The target is an HTH gntR-type domain-containing protein from Bacteroidota.

Target sequence: MANTIKLADKVIYQLQQDISLGKYKPGELIPPEPVLMELFNVGRSTIREAIKTLSNAGILRVQQGAGTFVCSTENNEPLDKRLRRAARMEVTQVRSLLEIEIARLATQFRDDQDISYITAALDDRWQAIQSENYEAAADADIRFHKSIAHASHNSVLADLYQTFTGVIRESFSQREKPHVQQFQQTHQLHADLLNAIKNQDTAAATRVVTQILETNF

Starting minibinder sequence: SREKEIGLEVIEAALSGRETVEELEEYRAQAQEMRDEDPDSPVARLLLRIADFLLEQRSRRDQ

Here is the predicted structure of the unmutated complex.
Amino acid sequence: MANTIKLADKVIYQLQQDISLGKYKPGELIPPEPVLMELFNVGRSTIREAIKTLSNAGILRVQQGAGTFVCSTENNEPLDKRLRRAARMEVTQVRSLLEIEIARLATQFRDDQDISYITAALDDRWQAIQSENYEAAADADIRFHKSIAHASHNSVLADLYQTFTGVIRESFSQREKPHVQQFQQTHQLHADLLNAIKNQDTAAATRVVTQILETNF
Amino acid sequence: SREKEIGLEVIEAALSGRETVEELEEYRAQAQEMRDEDPDSPVARLLLRIADFLLEQRSRRDQ
């Protein structure tokens, strides 16, 4: 019935919010159906449909005689991992906005010394890749992008980017199978970015930065 | 500077994920004041874009 479907969707949403915010933790029992009916001011069929939907989605588990539980990690992706993945997406998008603006300003304000620092970091990155030195490649990759932030000649943006470098470095350390190929596959894009900055080609610089960030995620 | 201080708060909000919609709206209001004072500021423009993005994402979570 249409009214029951709309009410069930509201219950589903609110239960998912309660679980997400920690009111009911993985492995915990949620209130029994009569209590849920009272809490949400809805009928039994509405509660049963909401529980069925969340159970089919792997969020709840009905255990006859014992009640309804929030699923554990053994049968479903853990809630903490889903929340961490969502936060990583926010960090990635914020990083993208920052790096695009930095690249735009770098194309406008860079000088010859800036180009020398960026070039040296790119060369070091390539050398580390050829030596199969993952840690050195990661450090040179970060230095390449820091040098571009410096080339923006905006000390606030450079300082804000410096705050982000720790998060970037940690993301490299959290990869399950770290290998220099992860840096090698974007080498041409990094070279293209340097060339776009040299040539003061803002459209190319912002496009290439976006491509680098998309490849890494 | 004020731009650096507000910028650090906005960046920390992205990294922590814990700020409420109301706290993010205050950061956005401060970024808007900076843009009103200096319409050409690349920092103010950037911080507004970041705050708007975070507000959209966090409003969905808080509902």

All structures and outcomes here come from computation, and none has been measured by experiment.

## Variant 1: Arg60Lys

Does Arg60Lys retain, exceed, or fall short of the binding of the parent sequence, meaning the best design so far?

Prediction: It exceeds it. Position 60 lies near the end of the binder's third helix, where neither arginine nor lysine makes a lasting contact with the target. The positive charge is preserved and the binder settles into a different pose, but no contact explains the gain. Lys60 is carried forward.

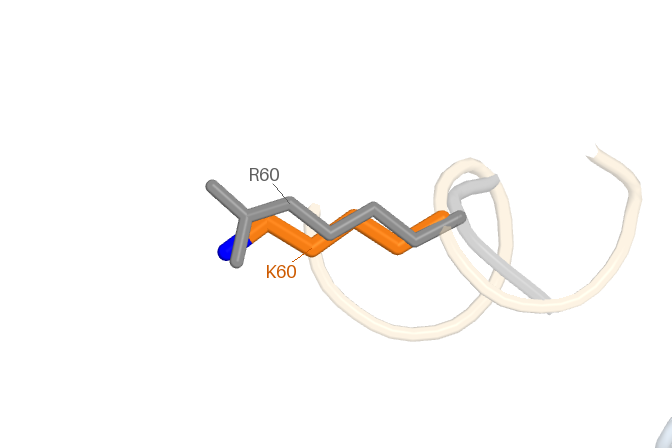
Arg60Lys has no target residue near enough to draw; close-ups show the old side chain in gray, the new in orange and target residues in blue. These views use one predicted model apiece and draw its polar contacts as dashes; the description keeps to bonds found in a majority of the models.

## Variant 2: Leu54Met

Which binds the target more strongly, Leu54Met or the parent sequence?

Prediction: The parent sequence does. In the third helix, Leu54 grazes the target's Glu90 and Val94. Methionine keeps no stable contact, and the binder's Gln57 also loses its hold on target Glu90. The flexible, unbranched side chain may support this edge of the interface less well, and Leu54 stays.

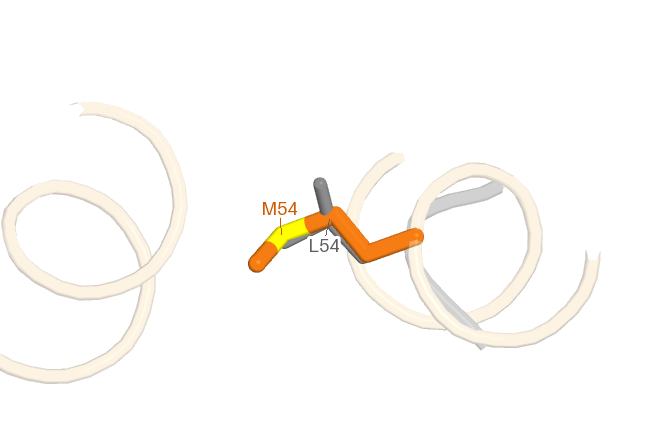
Leu54Met is shown with no target residue close enough to draw.

## Variant 3: Leu8Glu and Ile11Leu

What do Leu8Glu and Ile11Leu together do to affinity for the target?

Prediction: Nothing meaningful. Both sit in the binder's first helix. Leu8 rests against target Leu160, whereas glutamate only brushes Leu160 and Thr163. Position 11 trades target Thr163 for the more hydrophobic Leu160 and Phe164. A loss and a gain could be cancelling, or both could be minor. Neither replacement is kept.

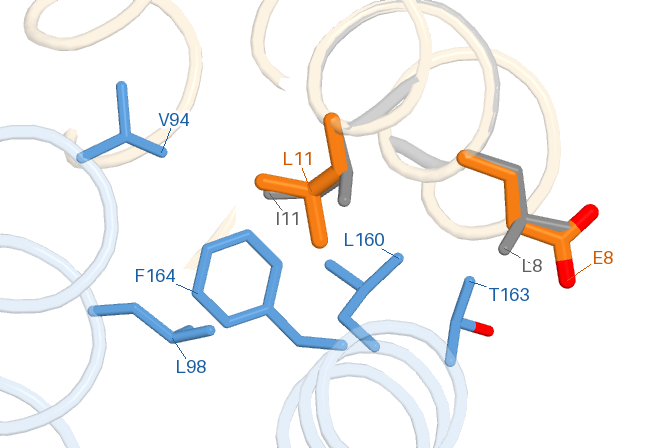
Leu8Glu and Ile11Leu are shown with target Val94, Leu98, Leu160, Thr163 and Phe164.

## Variant 4: Leu15Ile

Does Leu15Ile retain, exceed, or fall short of the parent sequence's binding?

Prediction: It retains it. From the first helix, Leu15 nestles against the target's Val91, Phe164 and Val167. Isoleucine, which branches closer to the backbone, makes only glancing contact with target Ala87, Val91, Thr163 and Val167. The looser fit has no evident cost, perhaps because the side chain remains hydrophobic. The parent sequence is unchanged.

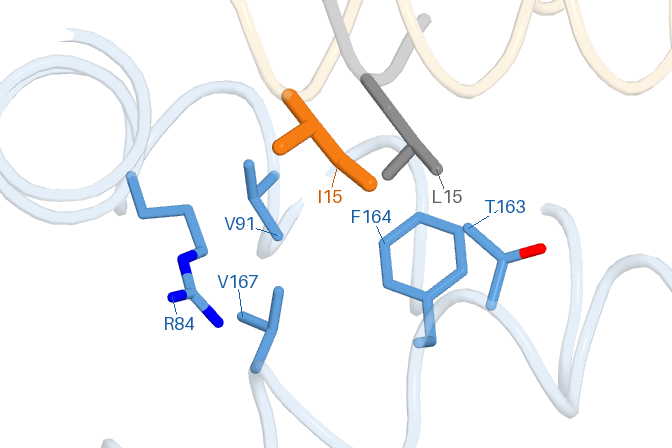
Leu15Ile is shown with target Arg84, Val91, Thr163, Phe164 and Val167.

## Variant 5: Leu8Glu

Which binds more strongly, Leu8Glu alone or the parent sequence?

Prediction: Neither; they look equivalent. Close contact with target Leu160 again dwindles to a light touch, this time with no replacement at position 11 to compensate. Position 8 may be exposed enough for a carboxylate to remain in water. Leu8 stays.

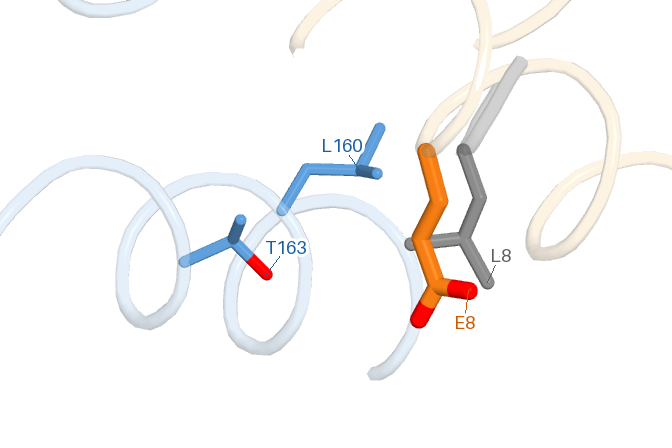
Leu8Glu is shown with target Leu160 and Thr163.

## Variant 6: Leu15Ile and Leu54Ile

What does pairing Leu15Ile with Leu54Ile do to affinity?

Prediction: It lowers it sharply. Ile15 keeps target Val167 but gives up close contact with Val91 and Phe164. Ile54 skims target Glu90 and Val94 much as leucine does, while the binder's neighbouring Phe53 loses its contact with Val94.

Since Leu15Ile alone is neutral, suspicion falls on Leu54Ile or on the combination. With methionine also faring worse, leucine's particular shape at 54 may help seat the third helix. Both replacements are dropped.

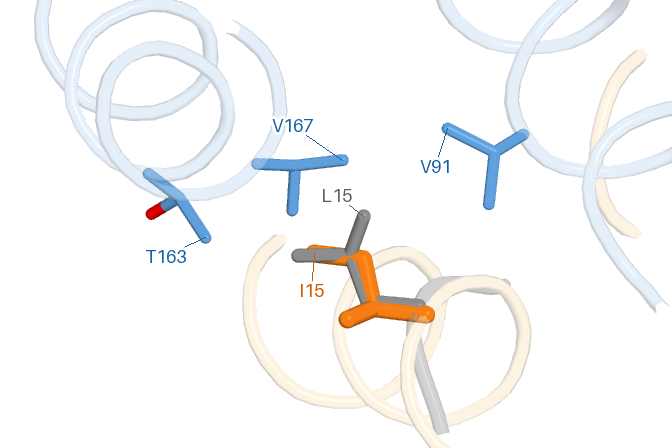
Leu15Ile is shown with target Val91, Thr163 and Val167.

## Variant 7: Leu15Ile and Leu46Val

Does Leu15Ile with Leu46Val retain, exceed, or fall short of the parent sequence's binding?

Prediction: It exceeds it. Ile15 again keeps close contact only with target Val167. In the third helix, Leu46 lies against target Leu97 and Leu98, while the shorter valine meets Leu98 and Glu101.

The neutral result for Leu15Ile alone points to Val46 as the likely source of the gain, at least alongside Ile15. A smaller hydrophobic side chain may let the helix sit more comfortably on the target. Both replacements enter the parent sequence.

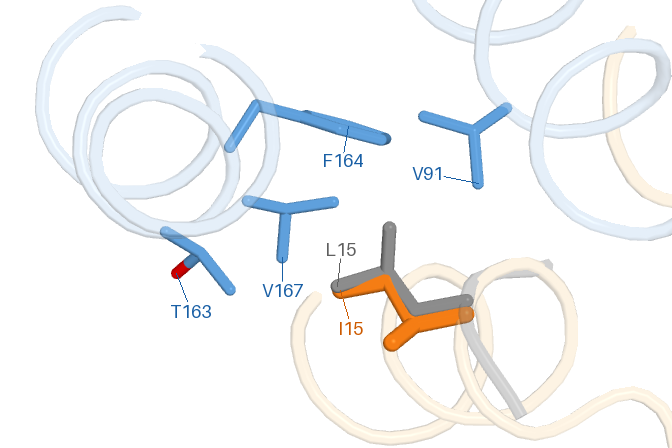
Leu15Ile is shown with target Val91, Thr163, Phe164 and Val167.

## Variant 8: Gly7Leu and Ala14Val

Which binds more strongly, the variant with Gly7Leu and Ala14Val or the parent sequence?

Prediction: The parent sequence, by a wide margin. In the first helix, Gly7 just reaches target Leu160, and Ala14 sits against target Val94. The variant yields no reliable bound structure, so its contacts cannot be read. Added bulk on the binding face could hold the helix away from the target, but either replacement might be responsible. Neither is kept.

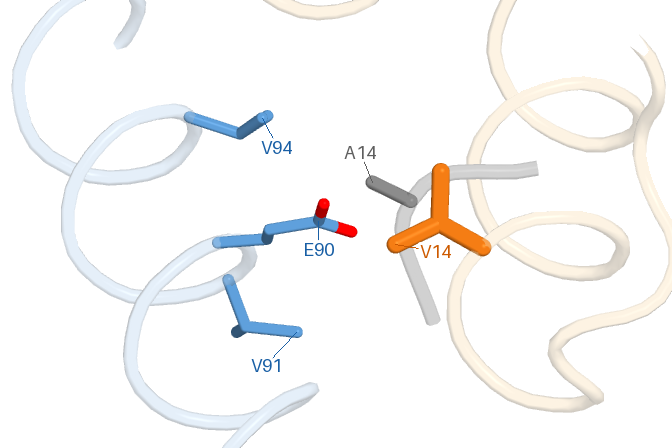
Ala14Val, laid onto the earlier design's pose, is shown with target Glu90, Val91 and Val94.

## Variant 9: Glu9Lys and Arg49Lys

What do Glu9Lys and Arg49Lys do to affinity?

Prediction: They raise it. Position 9, in the first helix, reverses its charge but has no lasting target contact in either form. In the third helix, Lys49 leans on target Leu97 just as arginine does.

The contacts change elsewhere: binder Leu8 gains target Thr163, binder Ile11 exchanges Thr163 for Leu98, and binder Ile15 gains Phe164. A better seating of the first helix on hydrophobic surface may explain the result, though neither replacement can be credited separately. Both are carried forward.

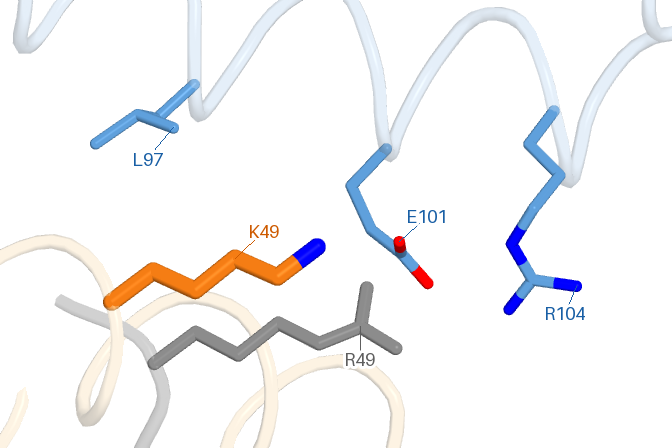
Arg49Lys is shown with target Leu97, Glu101 and Arg104.

## Variant 10: Ile11Leu

Does Ile11Leu alone retain, exceed, or fall short of the parent sequence's binding?

Prediction: It retains it. Ile11 now contacts target Leu98 and Phe164. Leucine keeps these and adds Leu160 as the pose adjusts. Either isomer seems to suit this hydrophobic patch, and a new contact does not necessarily bring a better outcome. Ile11 stays.

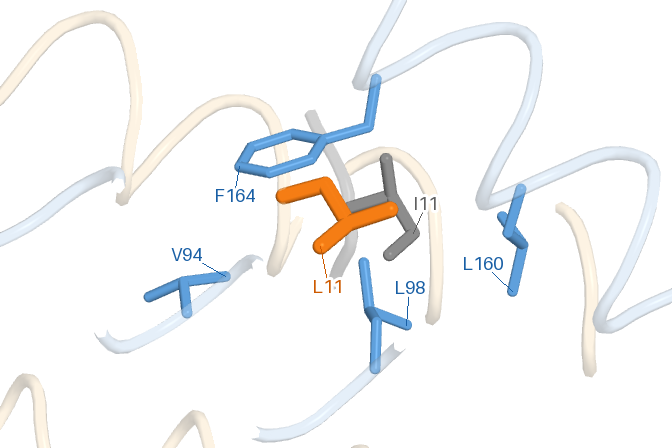
Ile11Leu is shown with target Val94, Leu98, Leu160 and Phe164.

## Variant 11: Leu8Ile and Val46Leu

Which binds more strongly, the variant with Leu8Ile and Val46Leu or the parent sequence?

Prediction: The parent sequence does. Ile8 only grazes target Leu160 and Thr163, which Leu8 contacts closely. Leu46 reaches the same target residues as valine: Leu97, Leu98 and Glu101. However, the binder moves, its Ile11 and Ile50 lose target Leu98, and its Lys49 loses target Leu97. A new salt bridge from binder Arg61 to target Glu90 does not make up the difference.

The larger residue at 46 may prop the surfaces apart, consistent with Variant 7, although Leu8Ile could also contribute. Both are dropped.

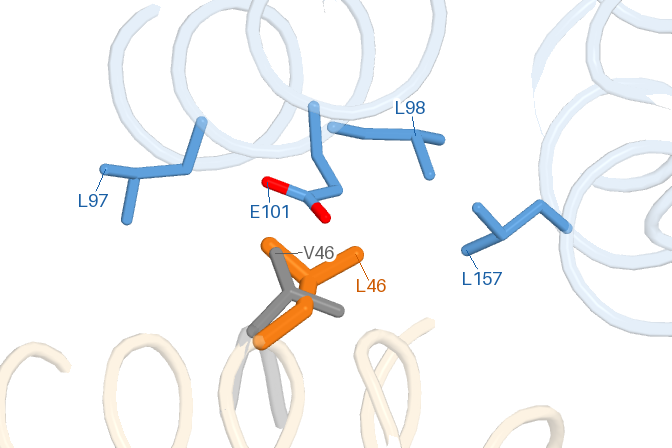
Val46Leu is shown with target Leu97, Leu98, Glu101 and Leu157.

## Variant 12: Val21Leu

What does Val21Leu do to affinity?

Prediction: Affinity holds steady. Position 21 is in the binder's second helix, and neither side chain engages the target. A conservative change away from the interface plausibly has little to alter. Val21 stays.

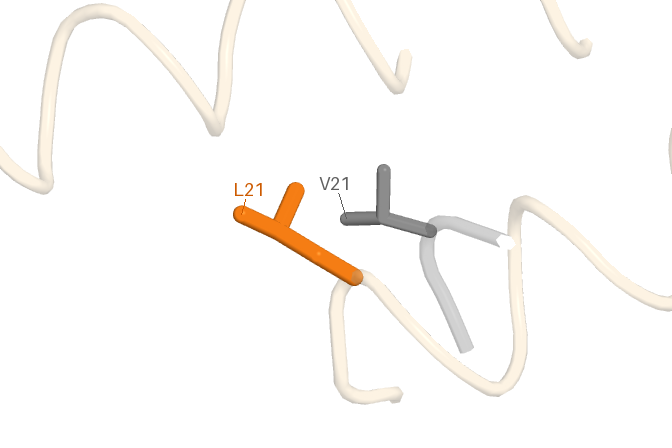
Val21Leu is shown with no target residue close enough to draw.

## Variant 13: Leu8Glu and Ile11Leu

Do Leu8Glu and Ile11Leu retain, exceed, or fall short of the binding of the current parent sequence?

Prediction: They retain it. Glu8 loses target Thr163 and keeps only a faint contact with Leu160. Leu11 adds target Leu160 to its contacts with Leu98 and Phe164. The pair is thus neutral in both backgrounds, which suggests that position 8 tolerates a charge while 11 remains hydrophobic. Neither is adopted.

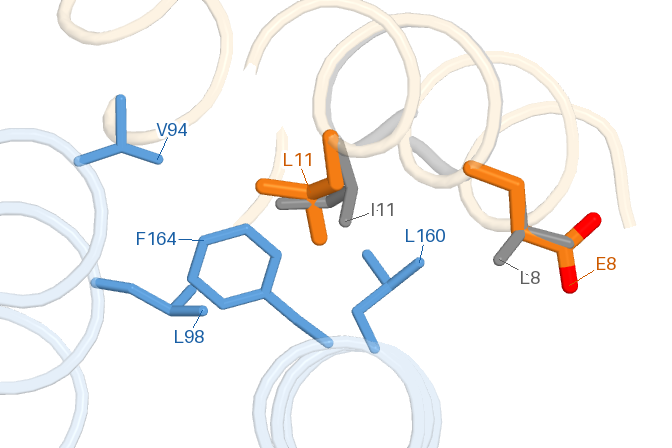
Leu8Glu and Ile11Leu are shown with target Val94, Leu98, Leu160 and Phe164.

## Variant 14: Ala14Pro and Arg45Val

Which binds more strongly, the variant with Ala14Pro and Arg45Val or the parent sequence?

Prediction: They come out about even. Proline often strains a helix, yet Pro14 extends alanine's contact with target Val94 to include Glu90 and Val91. In the third helix, Arg45 forms a salt bridge with target Glu101 but also lies near the target's positive Arg104. Valine makes no lasting contact, removing attraction and repulsion together. Binder Ile11 also loses target Leu98.

These effects may offset one another, and the salt bridge appears dispensable in this combination. The parent sequence stands.

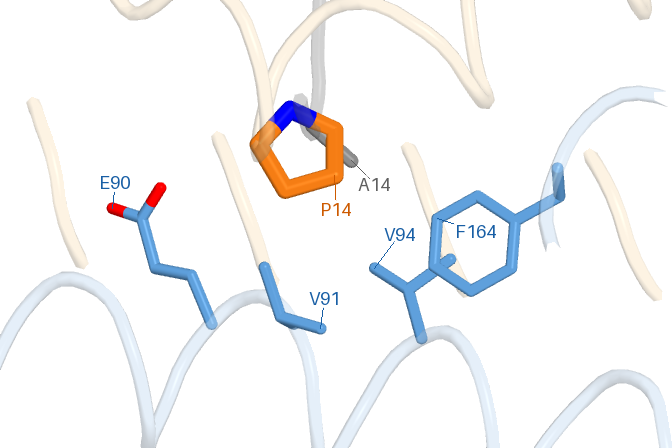
Ala14Pro is shown with target Glu90, Val91, Val94 and Phe164.

## Variant 15: Phe53Ala

What does Phe53Ala do to affinity?

Prediction: It lowers it. From the third helix, the Phe53 ring spreads across target Glu90, Gln93 and Val94, whereas alanine reaches only Gln93. The binder repositions and its Gln57 gains a hydrogen bond to target Gln93, but this apparently cannot replace the surface the ring covers. Phe53 stays.

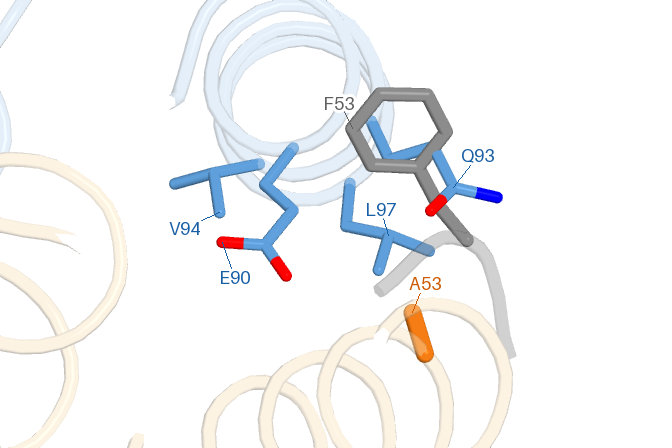
Phe53Ala is shown with target Glu90, Gln93, Val94 and Leu97.

## Variant 16: Gln63Arg

Does Gln63Arg retain, exceed, or fall short of the parent sequence's binding?

Prediction: It retains it. Position 63 is the binder's C-terminal residue, beyond the third helix. Although the pose changes, neither glutamine nor arginine finds a stable partner on the target, so the added charge seems to go unused. Gln63 stays.

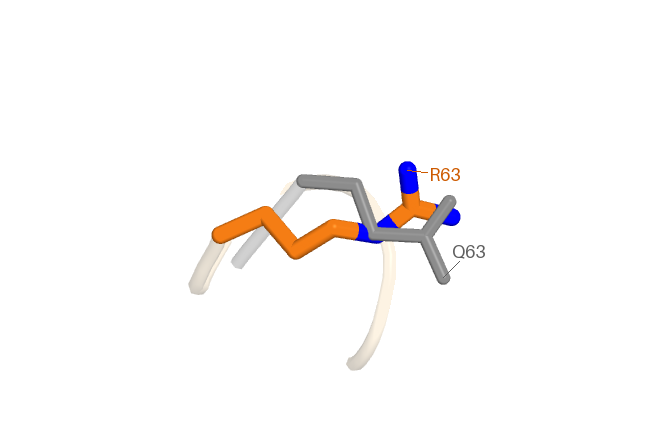
Gln63Arg is shown with no target residue close enough to draw.

## Variant 17: Pro42Lys and Arg45Gln

Which binds more strongly, the variant with Pro42Lys and Arg45Gln or the parent sequence?

Prediction: The parent sequence, by far. At the start of the third helix, Lys42 contacts target Glu101 and Leu105 as proline does, while Gln45 gives up the salt bridge to Glu101. The binder shifts and hydrophobic contacts break: its Ile11, Ile15 and Val46 lose target Leu98, Phe164 and Leu97, respectively. Binder Arg61 gains a salt bridge to target Glu90, again without rescuing the design.

Because Variant 14 tolerates losing Arg45, the loss of proline's compact, rigid ring is a plausible cause, though this pair does not isolate it. Neither replacement is kept.

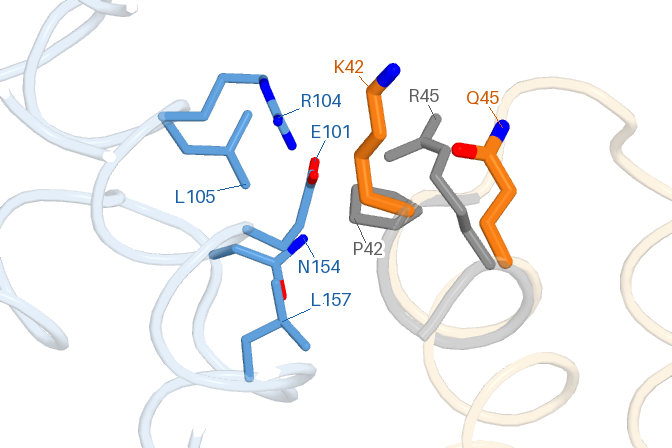
Pro42Lys and Arg45Gln are shown with target Glu101, Arg104, Leu105, Asn154 and Leu157.

## The resulting design

The best design is Variant 9, which carries Glu9Lys, Leu15Ile, Leu46Val, Arg49Lys and Arg60Lys. It is predicted to bind far better than the starting design, with a confidently modelled interface.

Final sequence: SREKEIGLKVIEAAISGRETVEELEEYRAQAQEMRDEDPDSPVARVLLKIADFLLEQRSKRDQ

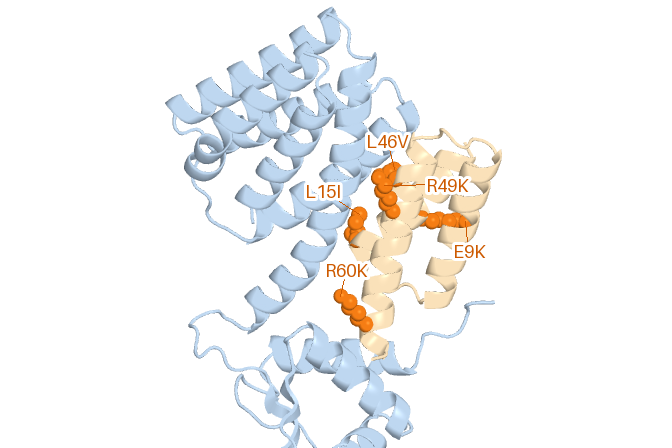
The final complex shows the target in pale blue, the binder in pale orange and the side chains that differ from the start as orange spheres.

## What this target wants from a binder

The predictions favor a close hydrophobic fit to the target's Val94, Leu97, Leu98, Leu160, Phe164 and Val167. On the binder's first helix, this means isoleucine or leucine at 11 and 15, with Gly7 and Ala14 left small. Position 8 is more forgiving and accepts glutamate.

On the third helix, they favor a compact valine at 46 against target Leu97 and Leu98, and a broad side chain such as phenylalanine at 53 over target Glu90, Gln93 and Val94. Ile50, never varied, adds hydrophobic contact between them. Pro42 is worth keeping, as is Leu54 despite its light contacts.

Binder Lys4 and Arg45 form salt bridges with target Asp159 and Glu101, though the former is untested and the latter can be lost in one combination. Lysines at 9, 49 and 60 accompany predicted gains without forming salt bridges to the target.

The predictions argue against enlarging positions 7 and 14 together, putting methionine or isoleucine at 54, shrinking Phe53, or replacing Pro42 and Arg45 with lysine and glutamine. Wherever a variant gains a salt bridge or hydrogen bond while losing hydrophobic contact, the predictions favor keeping the hydrophobic contact.